Client: The target is a nuclear transport factor 2 family protein from an unclassified Streptomyces.

Target sequence: MSAEGVTQLVLRERQSRERGWYEEMATCFADDSIVQMSWFTGSGADFVRQTRAMAGRGDHAVHRLSPPTVRIDGDRALVELPLVIEWRINTDGVQADLPSPCRSQHRAQRGTDGLWRSARITSIYEQDTLVPVLPGTRLAVDPAELAGYRPSYRFLA

Starting minibinder: MIQVTLVTRIHFRQIKPYRLVILEDDDGSVEYILKDDDGVEVARAPDTSFSEAIRTVRRVIPRERR

The predicted pose of the binder on its target:
């Protein structure tokens, strides 16, 4: 069923990313795809390559997905996927969690081979809170160096 | 010279067209920093809590843009 096939596409993309199945992850993208996130804008192929590099540096995020909504019109589909990105980072020797509730919008297309692929992924972040893992621990911050805060926010209307 | 502030939590919010950063200390007191679309700081002030900072910011931002 087309709606289930599109749902499985977006779930498979995130599963393959989290499991380090980068060849599988690459199959989820159309050749001319575009990905827009807080840390990346570029093609799907470049996104896979950069995600692999990120994992190689030990940067980890866990994604908790909620049921998506899917709208299908012929060979095109629009998906809205609610999720929380749970990132554990080390900043100046302090381990901190950065839970980021967000929405990921996928535009998918069915190729002439009958397979669904993502043509565009845009992630829109709603709010973040950086919290040290150990209670009572403090974060050192220079507020002027908070530049680059969520470029994807420019897509909020 | 590097200016470093020690805080317990950092909150990031979007109240379009502004971006809001709230630096929270362990007694609940905060400092909010309001930035425009270009990332330019347009306001900064202390407040007694996260909730008060949110209320203060919402009062000074035009409602029709939310």
């Amino acid at each position: 069923m087309s709606a289930e096939g599109v749902t499985q596409l977006v779930l498979r993309e995130r599963q393959s990313r989290e499991r380090g199945w980068y060849e599988e992850m690459a199959t989820c993208f159309a050749d001319d795809s575009i990905v827009q996130m807080s840390w990346f804008t570029g093609s799907g192929a470049d996104f896979v390559r950069q995600t692999r590099a990120m994992a190689g540096r030990g940067d980890h995020a866990v994604h908790r997905l909620s049921p998506p909504t899917v709208r299908i019109d012929g060979d095109r589909a629009l998906v809205e996927l609610p999720l929380v990105i749970e990132w554990r980072i080390n900043t100046d020797g302090v381990q901190a969690d950065l839970p980021s509730p967000c929405r990921s919008q996928h535009r998918a297309q069915r190729g002439t081979d009958g397979l669904w692929r993502s043509a565009r992924i845009t992630s829109i972040y709603e709010q973040d809170t950086l919290v040290p893992v150990l209670p009572g621990t403090r974060l050192a911050v220079d507020p002027a160096e908070l530049a680059g805060y969520r470029p994807s926010y420019r897509f909020l209307a | 010279m590097i200016q470093v502030t020690l805080v317990t939590r950092i909150h990031f919010r979007q109240i379009k067209p502004y971006r809001l950063v709230i630096l929270e200390d362990d007694d609940g007191s905060v400092e909010y920093i309001l930035k425009d679309d270009d990332g330019v700081e347009v306001a900064r002030a202390p407040d007694t809590s996260f909730s008060e900072a949110i209320r203060t910011v919402r009062r000074v931002i035009p409602r029709e843009r939310r």

Consultant: All structures and binding changes here are computed predictions, and none is confirmed by measurement.

Client: Evaluate the effect on affinity of editing the binder's His11 to Tyr, Phe12 to Met and Lys35 to Tyr.

Consultant: Predicted affinity increases, and this candidate becomes the reference. In the binder's first strand, Met12 keeps the backbone hydrogen bond to target Asp128 and the contact with Leu146, trading Tyr149 for Pro151, Ser152 and Phe155. Its flexible chain may fit that largely nonpolar patch better. Tyr11 shifts its hydrogen bond from target Thr129 to Gln127. In the third strand, Tyr35 bonds to the backbone of target Pro143, which lysine only grazed, and rests on Ala147. The edits share the credit.

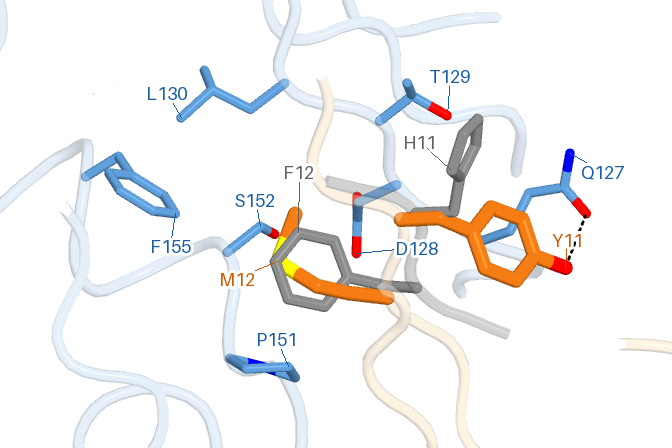
Phe12 to Met and His11 to Tyr near target Gln127, Asp128 and Phe155, with old side chains gray, new ones orange and target residues blue. In every panel, a dashed line is a polar contact in that particular model; some don't hold up in repeat predictions, and the text doesn't count them.

Client: Tell me whether Met12 to Ser, Arg13 to Tyr and Arg19 to Ala affect binding.

Consultant: They seem to: predicted binding weakens. Ser12 keeps its backbone bond but is too short to reach target Leu146, Ser152 and Phe155. Ala19, in the second strand, loses arginine's hydrogen bond to the backbone of target Gly148. Tyr13 still lies against target Gln127, so the shortened side chains are the likelier causes.

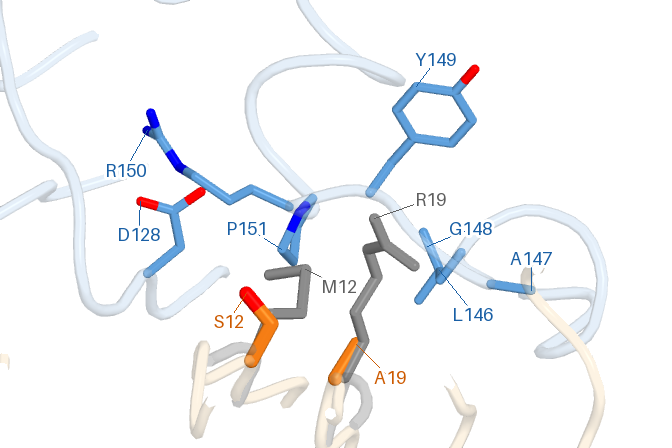
Met12 to Ser and Arg19 to Ala near target Leu146, Gly148 and Pro151.

Client: Do Ile2 to Val, Gln3 to Ser and Leu23 to Arg give a gain of affinity?

Consultant: No, predicted affinity falls sharply, with no reliable complex to inspect. Binder residues 2 and 3 only skimmed the target, but Leu23, in the second strand, lay against target Pro143. A charged arginine may suit that nonpolar ring poorly.

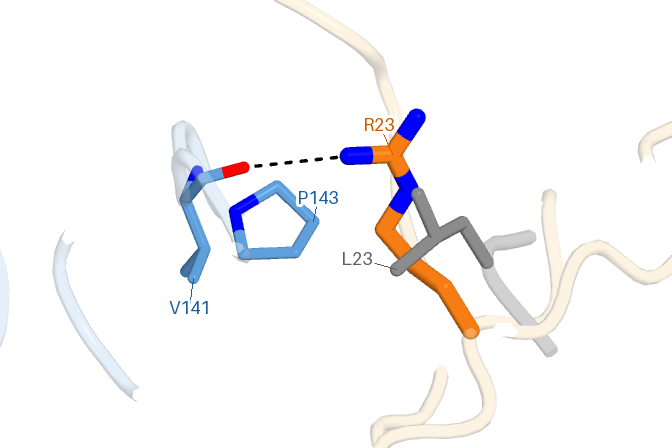
Leu23 to Arg near target Val141 and Pro143.

Client: Are Arg9 to Met, Ile10 to Val and Gln14 to Val tolerated without loss of affinity?

Consultant: No, a large loss is predicted, and the binder's placement becomes uncertain. In the reference's first strand, Arg9 lies across target Thr129 and Val131, and Ile10 nestles among Leu130, Leu139 and Val141. The smaller valine may underfill that hydrophobic cluster. Gln14 had little contact to lose.

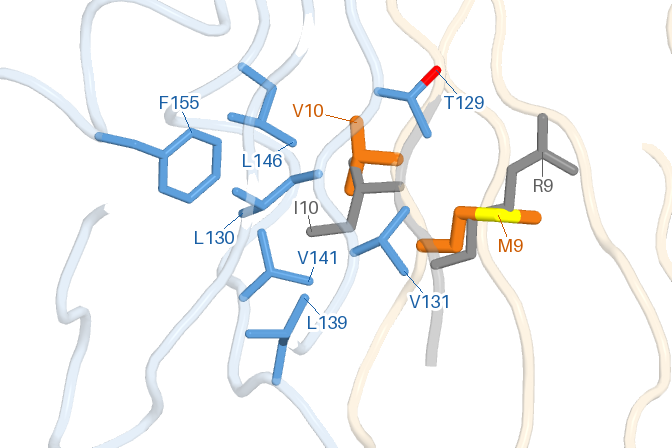
Ile10 to Val and Arg9 to Met, overlaid on the reference pose, near target Thr129, Leu130 and Leu139.

Client: Evaluate Leu23 to Val, Asp26 to Gln and Arg44 to Met.

Consultant: Predicted affinity decreases greatly, and no convincing binding mode emerges. Neutral glutamine cannot keep the salt bridge from the binder's loop residue Asp26 to target Arg138, and Val23 has less reach toward target Pro143. Either could matter, while Arg44 was peripheral.

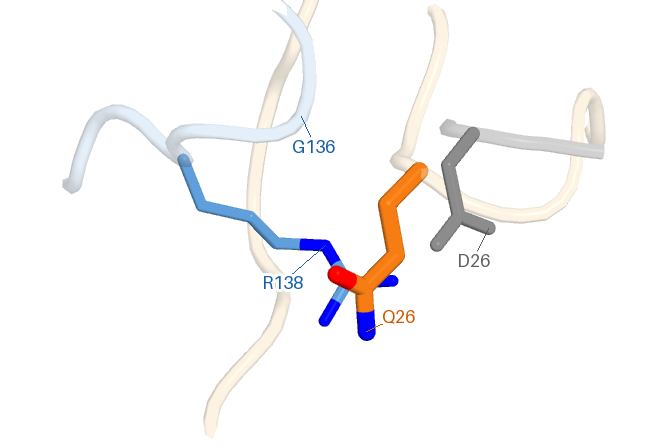
Asp26 to Gln, overlaid on the reference pose, near target Gly136 and Arg138.

Client: Tell me whether Gln3 to Glu, Thr5 to His and Arg19 to Asn affect binding.

Consultant: They seem to: modelled binding improves, making this the reference. His5 keeps the first strand's backbone bond to target Val141 and adds packing against Pro143. Asn19 gives up arginine's packing, but its short amide bonds to the backbone of both target Ala147 and Gly148. These gains presumably outweigh putting Glu3 near the similarly charged target Asp142.

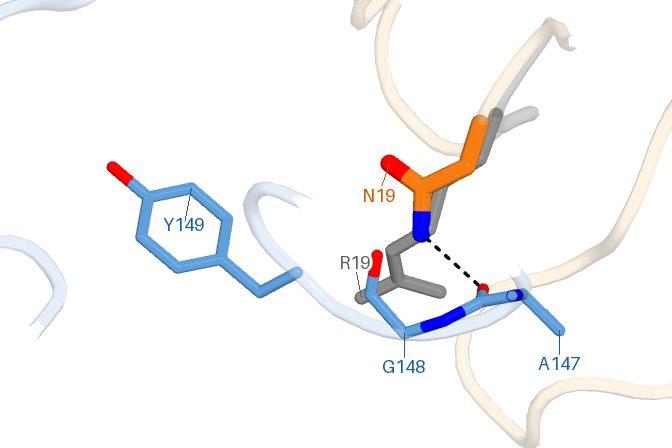
Arg19 to Asn near target Ala147, Gly148 and Tyr149.

Client: Do Leu6 to Ile, Met12 to Tyr and Asp25 to Glu raise affinity?

Consultant: No, they are predicted to reduce it severely, leaving no trustworthy pose. Binder Leu6 rested on target Arg138 and Ala140, and Asp25 paired with Arg138, so changing their branching and length may disturb that fit. A rigid, polar-tipped tyrosine may also sit badly in Met12's niche.

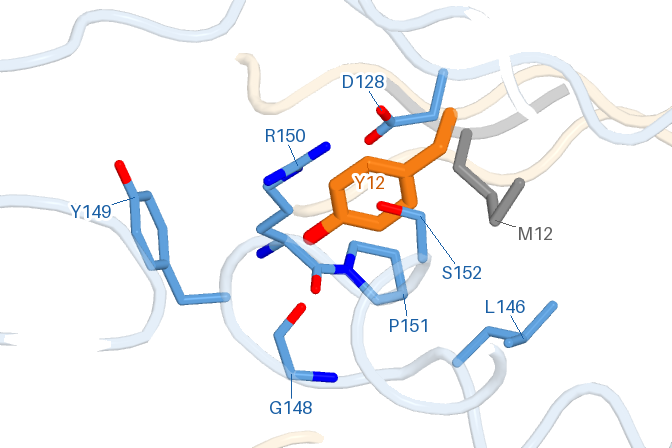
Met12 to Tyr, overlaid on the reference pose, near target Asp128, Leu146 and Pro151.

Client: Are Glu3 to Gln, His5 to Lys and Asp26 to Glu tolerated?

Consultant: Yes, predicted affinity is about unchanged, and the reference stays. Lys5 preserves histidine's contacts with target Val141 and Pro143, and Glu26 keeps the salt bridge to target Arg138, suggesting that charge matters more than length there. Gln3 removes the like-charge pairing with target Asp142, without net benefit.

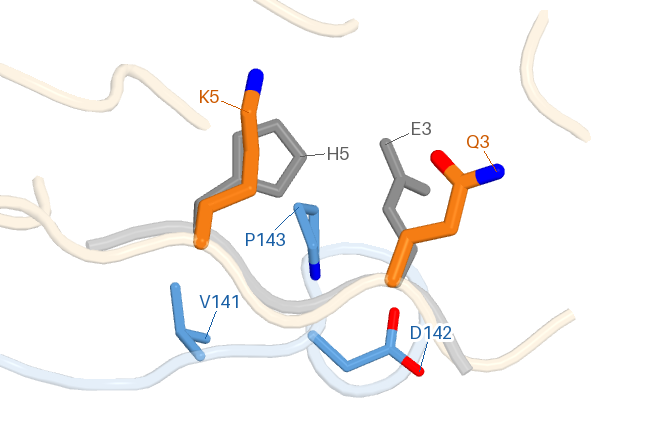
His5 to Lys and Glu3 to Gln near target Val141, Asp142 and Pro143.

Client: Evaluate Leu6 to Ala, Val7 to Tyr and Tyr35 to Lys.

Consultant: Computed affinity decreases steeply. Lys35 loses tyrosine's hydrogen bonds to the backbone of target Pro143 and Ala144, and Ala6 no longer reaches target Ala140. Binder Asn19 also loses its bond to target Ala147. Tyr7 adds contact with target Val141, apparently too little to compensate.

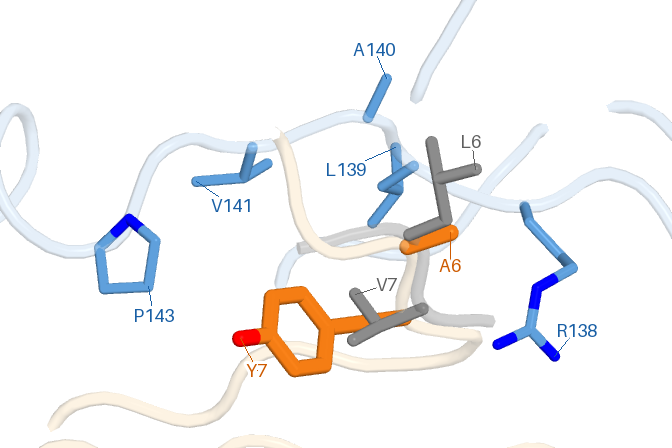
Val7 to Tyr and Leu6 to Ala near target Arg138, Ala140 and Val141.

Client: Tell me whether Val4 to Ile, Ile22 to Val and Glu31 to Leu affect binding.

Consultant: They seem to: predicted binding improves, and this becomes the reference. Ile4, in the opening loop, leans on target Asp142, whereas valine touched Ala140. Binder Leu23 settles against target Pro143, and Glu3 is no longer close to Asp142. Val22 and Leu31 make no lasting target contact, so any contribution from them is probably indirect.

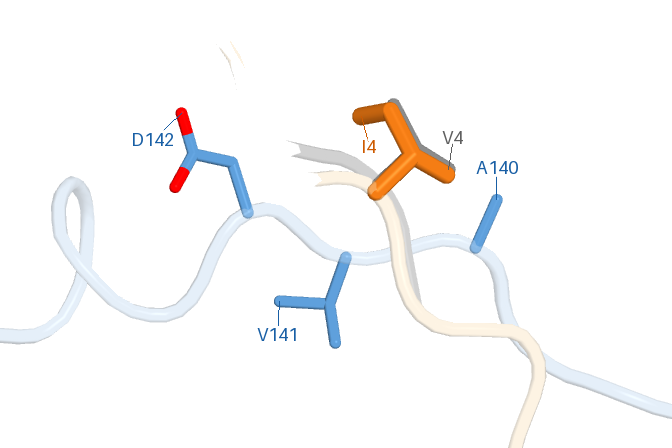
Val4 to Ile near target Ala140, Val141 and Asp142.

Client: Do Ile10 to Val, Tyr35 to Gln and Gly39 to Phe give a gain of affinity?

Consultant: No, predicted affinity drops heavily. Val10 retains target Leu130 but loses Leu139 and Val141, consistent with an underfilled cluster. Gln35 loses tyrosine's hold on the target helix, which Phe39, in a loop, merely brushes. The salt bridge from binder Asp25 to target Arg138 also disappears.

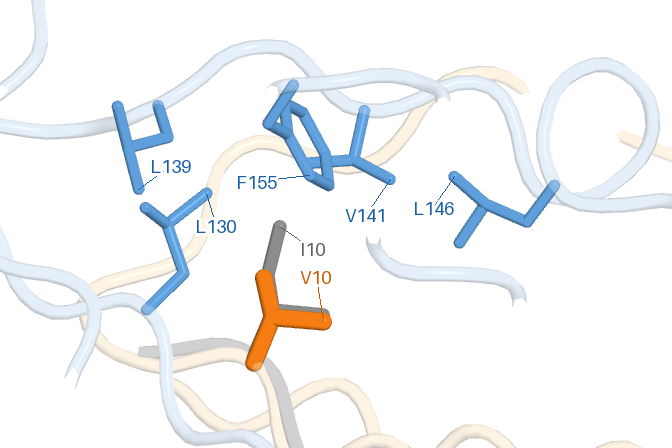
Ile10 to Val near target Leu130, Leu139 and Val141.

Client: Are Glu3 to Asp, Asp26 to Ser and Phe50 to His tolerated?

Consultant: No, much affinity is predicted to be lost. Uncharged Ser26 gives up the salt bridge to target Arg138, the clearest change. Asp3 stays marginal. Phe50, in the binder's helix, hardly met the target, so histidine might instead disturb the binder's own fold.

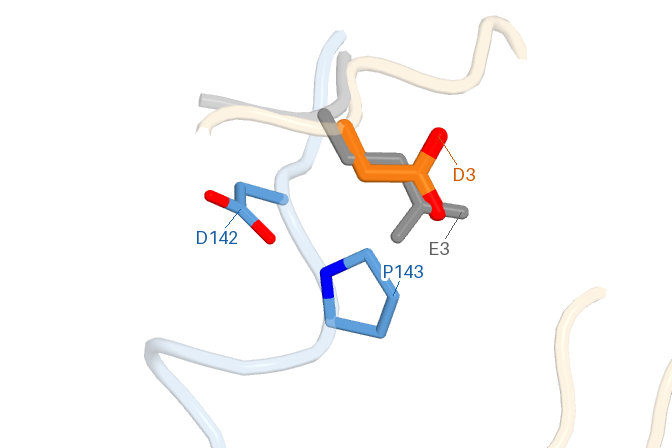
Glu3 to Asp near target Asp142 and Pro143.

Client: Evaluate His5 to Phe, Arg13 to Lys and Tyr35 to Glu.

Consultant: Predicted affinity decreases sharply, without a dependable bound structure. Glu35 lacks both the ring that covered target Pro143, Ala144 and Ala147 and the hydroxyl that can donate a hydrogen bond. Binder Arg13's bond to target Gln127 and His5's fit against Pro143 may also suffer.

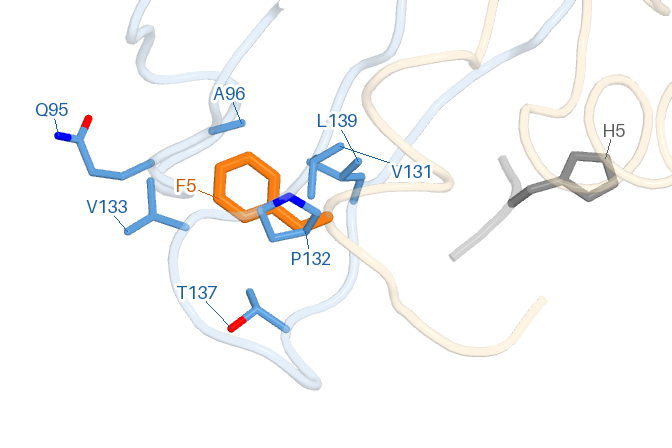
His5 to Phe, overlaid on the reference pose, with target Val131, Pro132 and Leu139.

Client: Tell me whether Arg9 to Tyr, Ile10 to Val and Asn19 to Tyr affect binding.

Consultant: They seem to: modelled binding weakens greatly. Val10 again loses target Leu139, and Tyr19 touches target Ala147 without asparagine's hydrogen bond. Binder Met12 also slips off target Pro151 and Ser152. Tyr9 keeps arginine's neighbors, so its contacts reveal no fault.

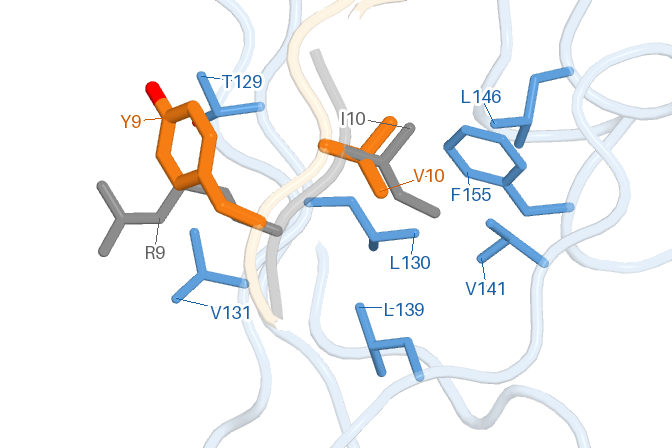
Ile10 to Val and Arg9 to Tyr near target Thr129, Val131 and Leu139.

Client: Do Val7 to Met, Thr8 to Gln and Arg9 to Leu raise affinity?

Consultant: No, predicted affinity is far lower, and no clear pose is found. Binder Val7 pairs its backbone with target Leu139. Valine and threonine both favor extended strands, so replacing them together may loosen that pairing, while Leu9 alters the surface facing target Thr129 and Val131.

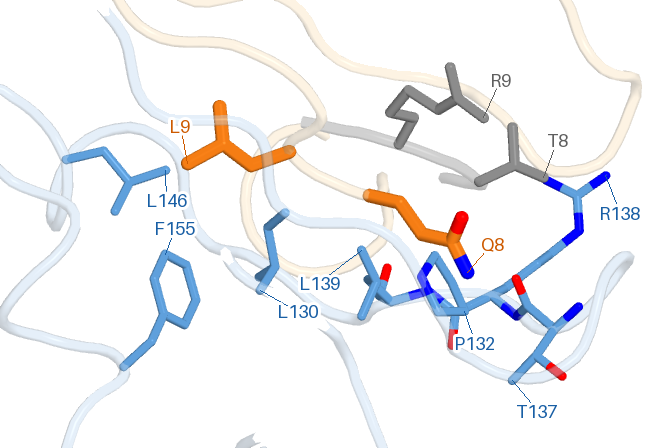
Arg9 to Leu and Thr8 to Gln, overlaid on the reference pose, near target Leu130, Pro132 and Leu139.

Client: Are Glu3 to Thr, Arg9 to His and Ile33 to Glu tolerated?

Consultant: No, the predicted loss is large, and the complex is too uncertain to read. Glu33 puts a charge where the third strand's isoleucine covered target Pro143, and His9 lacks arginine's long, flexible stem. Both are plausible causes, while position 3 had little contact.

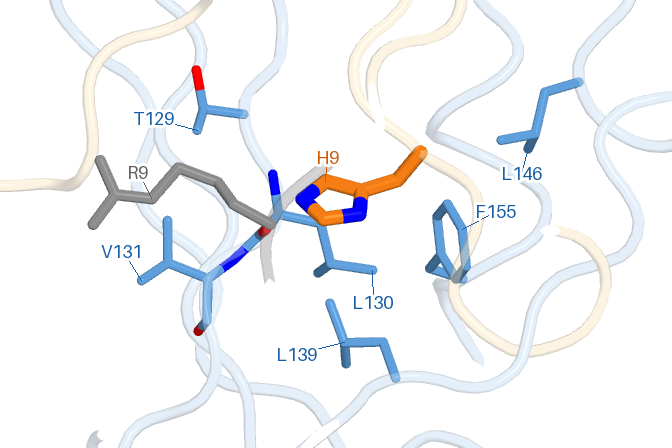
Arg9 to His, overlaid on the reference pose, near target Thr129 and Val131.

Client: Evaluate Leu6 to Val, Arg9 to Trp and Asp36 to Glu.

Consultant: Expected affinity decreases greatly. The shorter Val6 loses target Ala140 and the backbone bond to Arg138, which also loses its salt bridge with binder Asp25. Bulky Trp9 leaves target Thr129 and only skims Val131. Glu36 remains at the fringe.

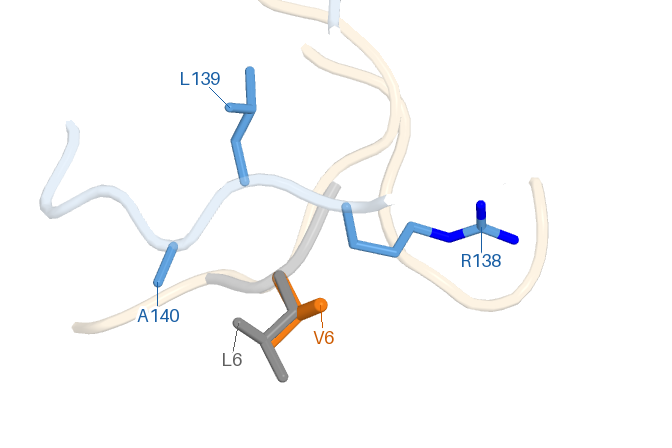
Leu6 to Val near target Arg138, Leu139 and Ala140.

Client: Tell me whether Ile10 to Phe, Met12 to Lys and Leu23 to Lys affect binding.

Consultant: They seem to: predicted binding weakens drastically, with no credible pose. The lysines bring charge to the nonpolar patches around target Leu146 and Pro143, and Phe10 may crowd the cluster that isoleucine fitted.

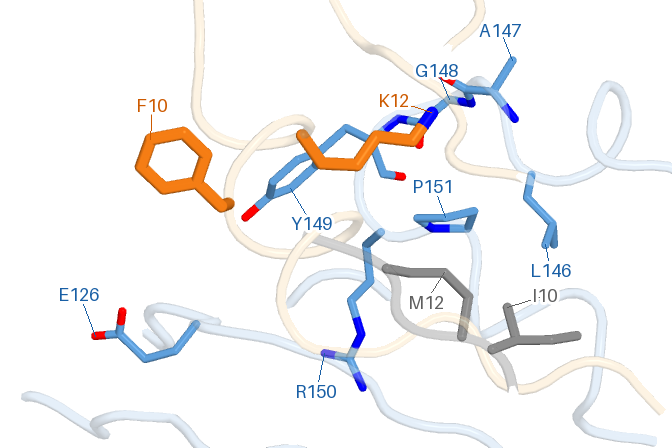
Met12 to Lys and Ile10 to Phe, overlaid on the reference pose, near target Leu146, Tyr149 and Pro151.

Client: Which design comes out best?

Consultant: The reference carrying Gln3 to Glu, Val4 to Ile, Thr5 to His, His11 to Tyr, Phe12 to Met, Arg19 to Asn, Ile22 to Val, Glu31 to Leu and Lys35 to Tyr. It is predicted to bind far better than the start, through a confidently modelled interface.

Final sequence: MIEIHLVTRIYMRQIKPYNLVVLEDDDGSVLYILYDDDGVEVARAPDTSFSEAIRTVRRVIPRERR

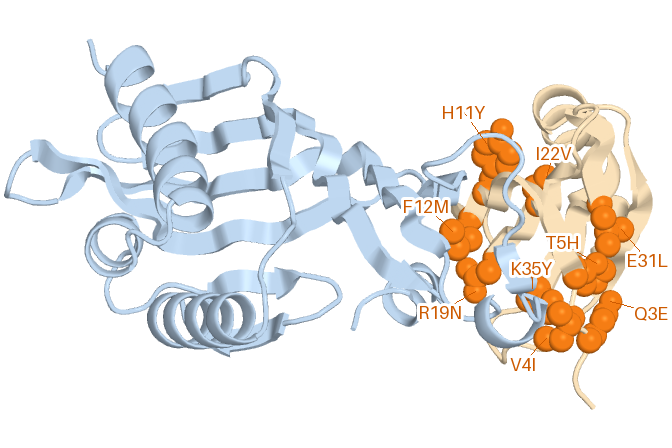
The final complex, with the target pale blue, the binder pale orange and side chains that differ from the start as orange spheres.

Client: What does this target want from a binder?

Consultant: The predictions favor a strand whose backbone, at binder positions 5, 7, 10 and 12, pairs with target Val141, Leu139, Leu130 and Asp128. Along it, they favor leucine at 6, arginine at 9, isoleucine filling the hydrophobic cluster at 10, and flexible methionine at 12, reaching target Leu146 and Phe155.

Around the target helix, they favor nonpolar Leu23 and Ile33 on Pro143, Tyr35 for both packing and hydrogen bonding, and a hydrogen-bonding side chain such as asparagine at 19. Acidic residues at 25 and 26 complement target Arg138.

They argue against shrinking positions 6, 10 or 12, replacing Arg9 or Tyr35, neutralizing 26, or putting charge at 12, 23 or 33. Because the edits came in groups, each of these single-position preferences remains an inference.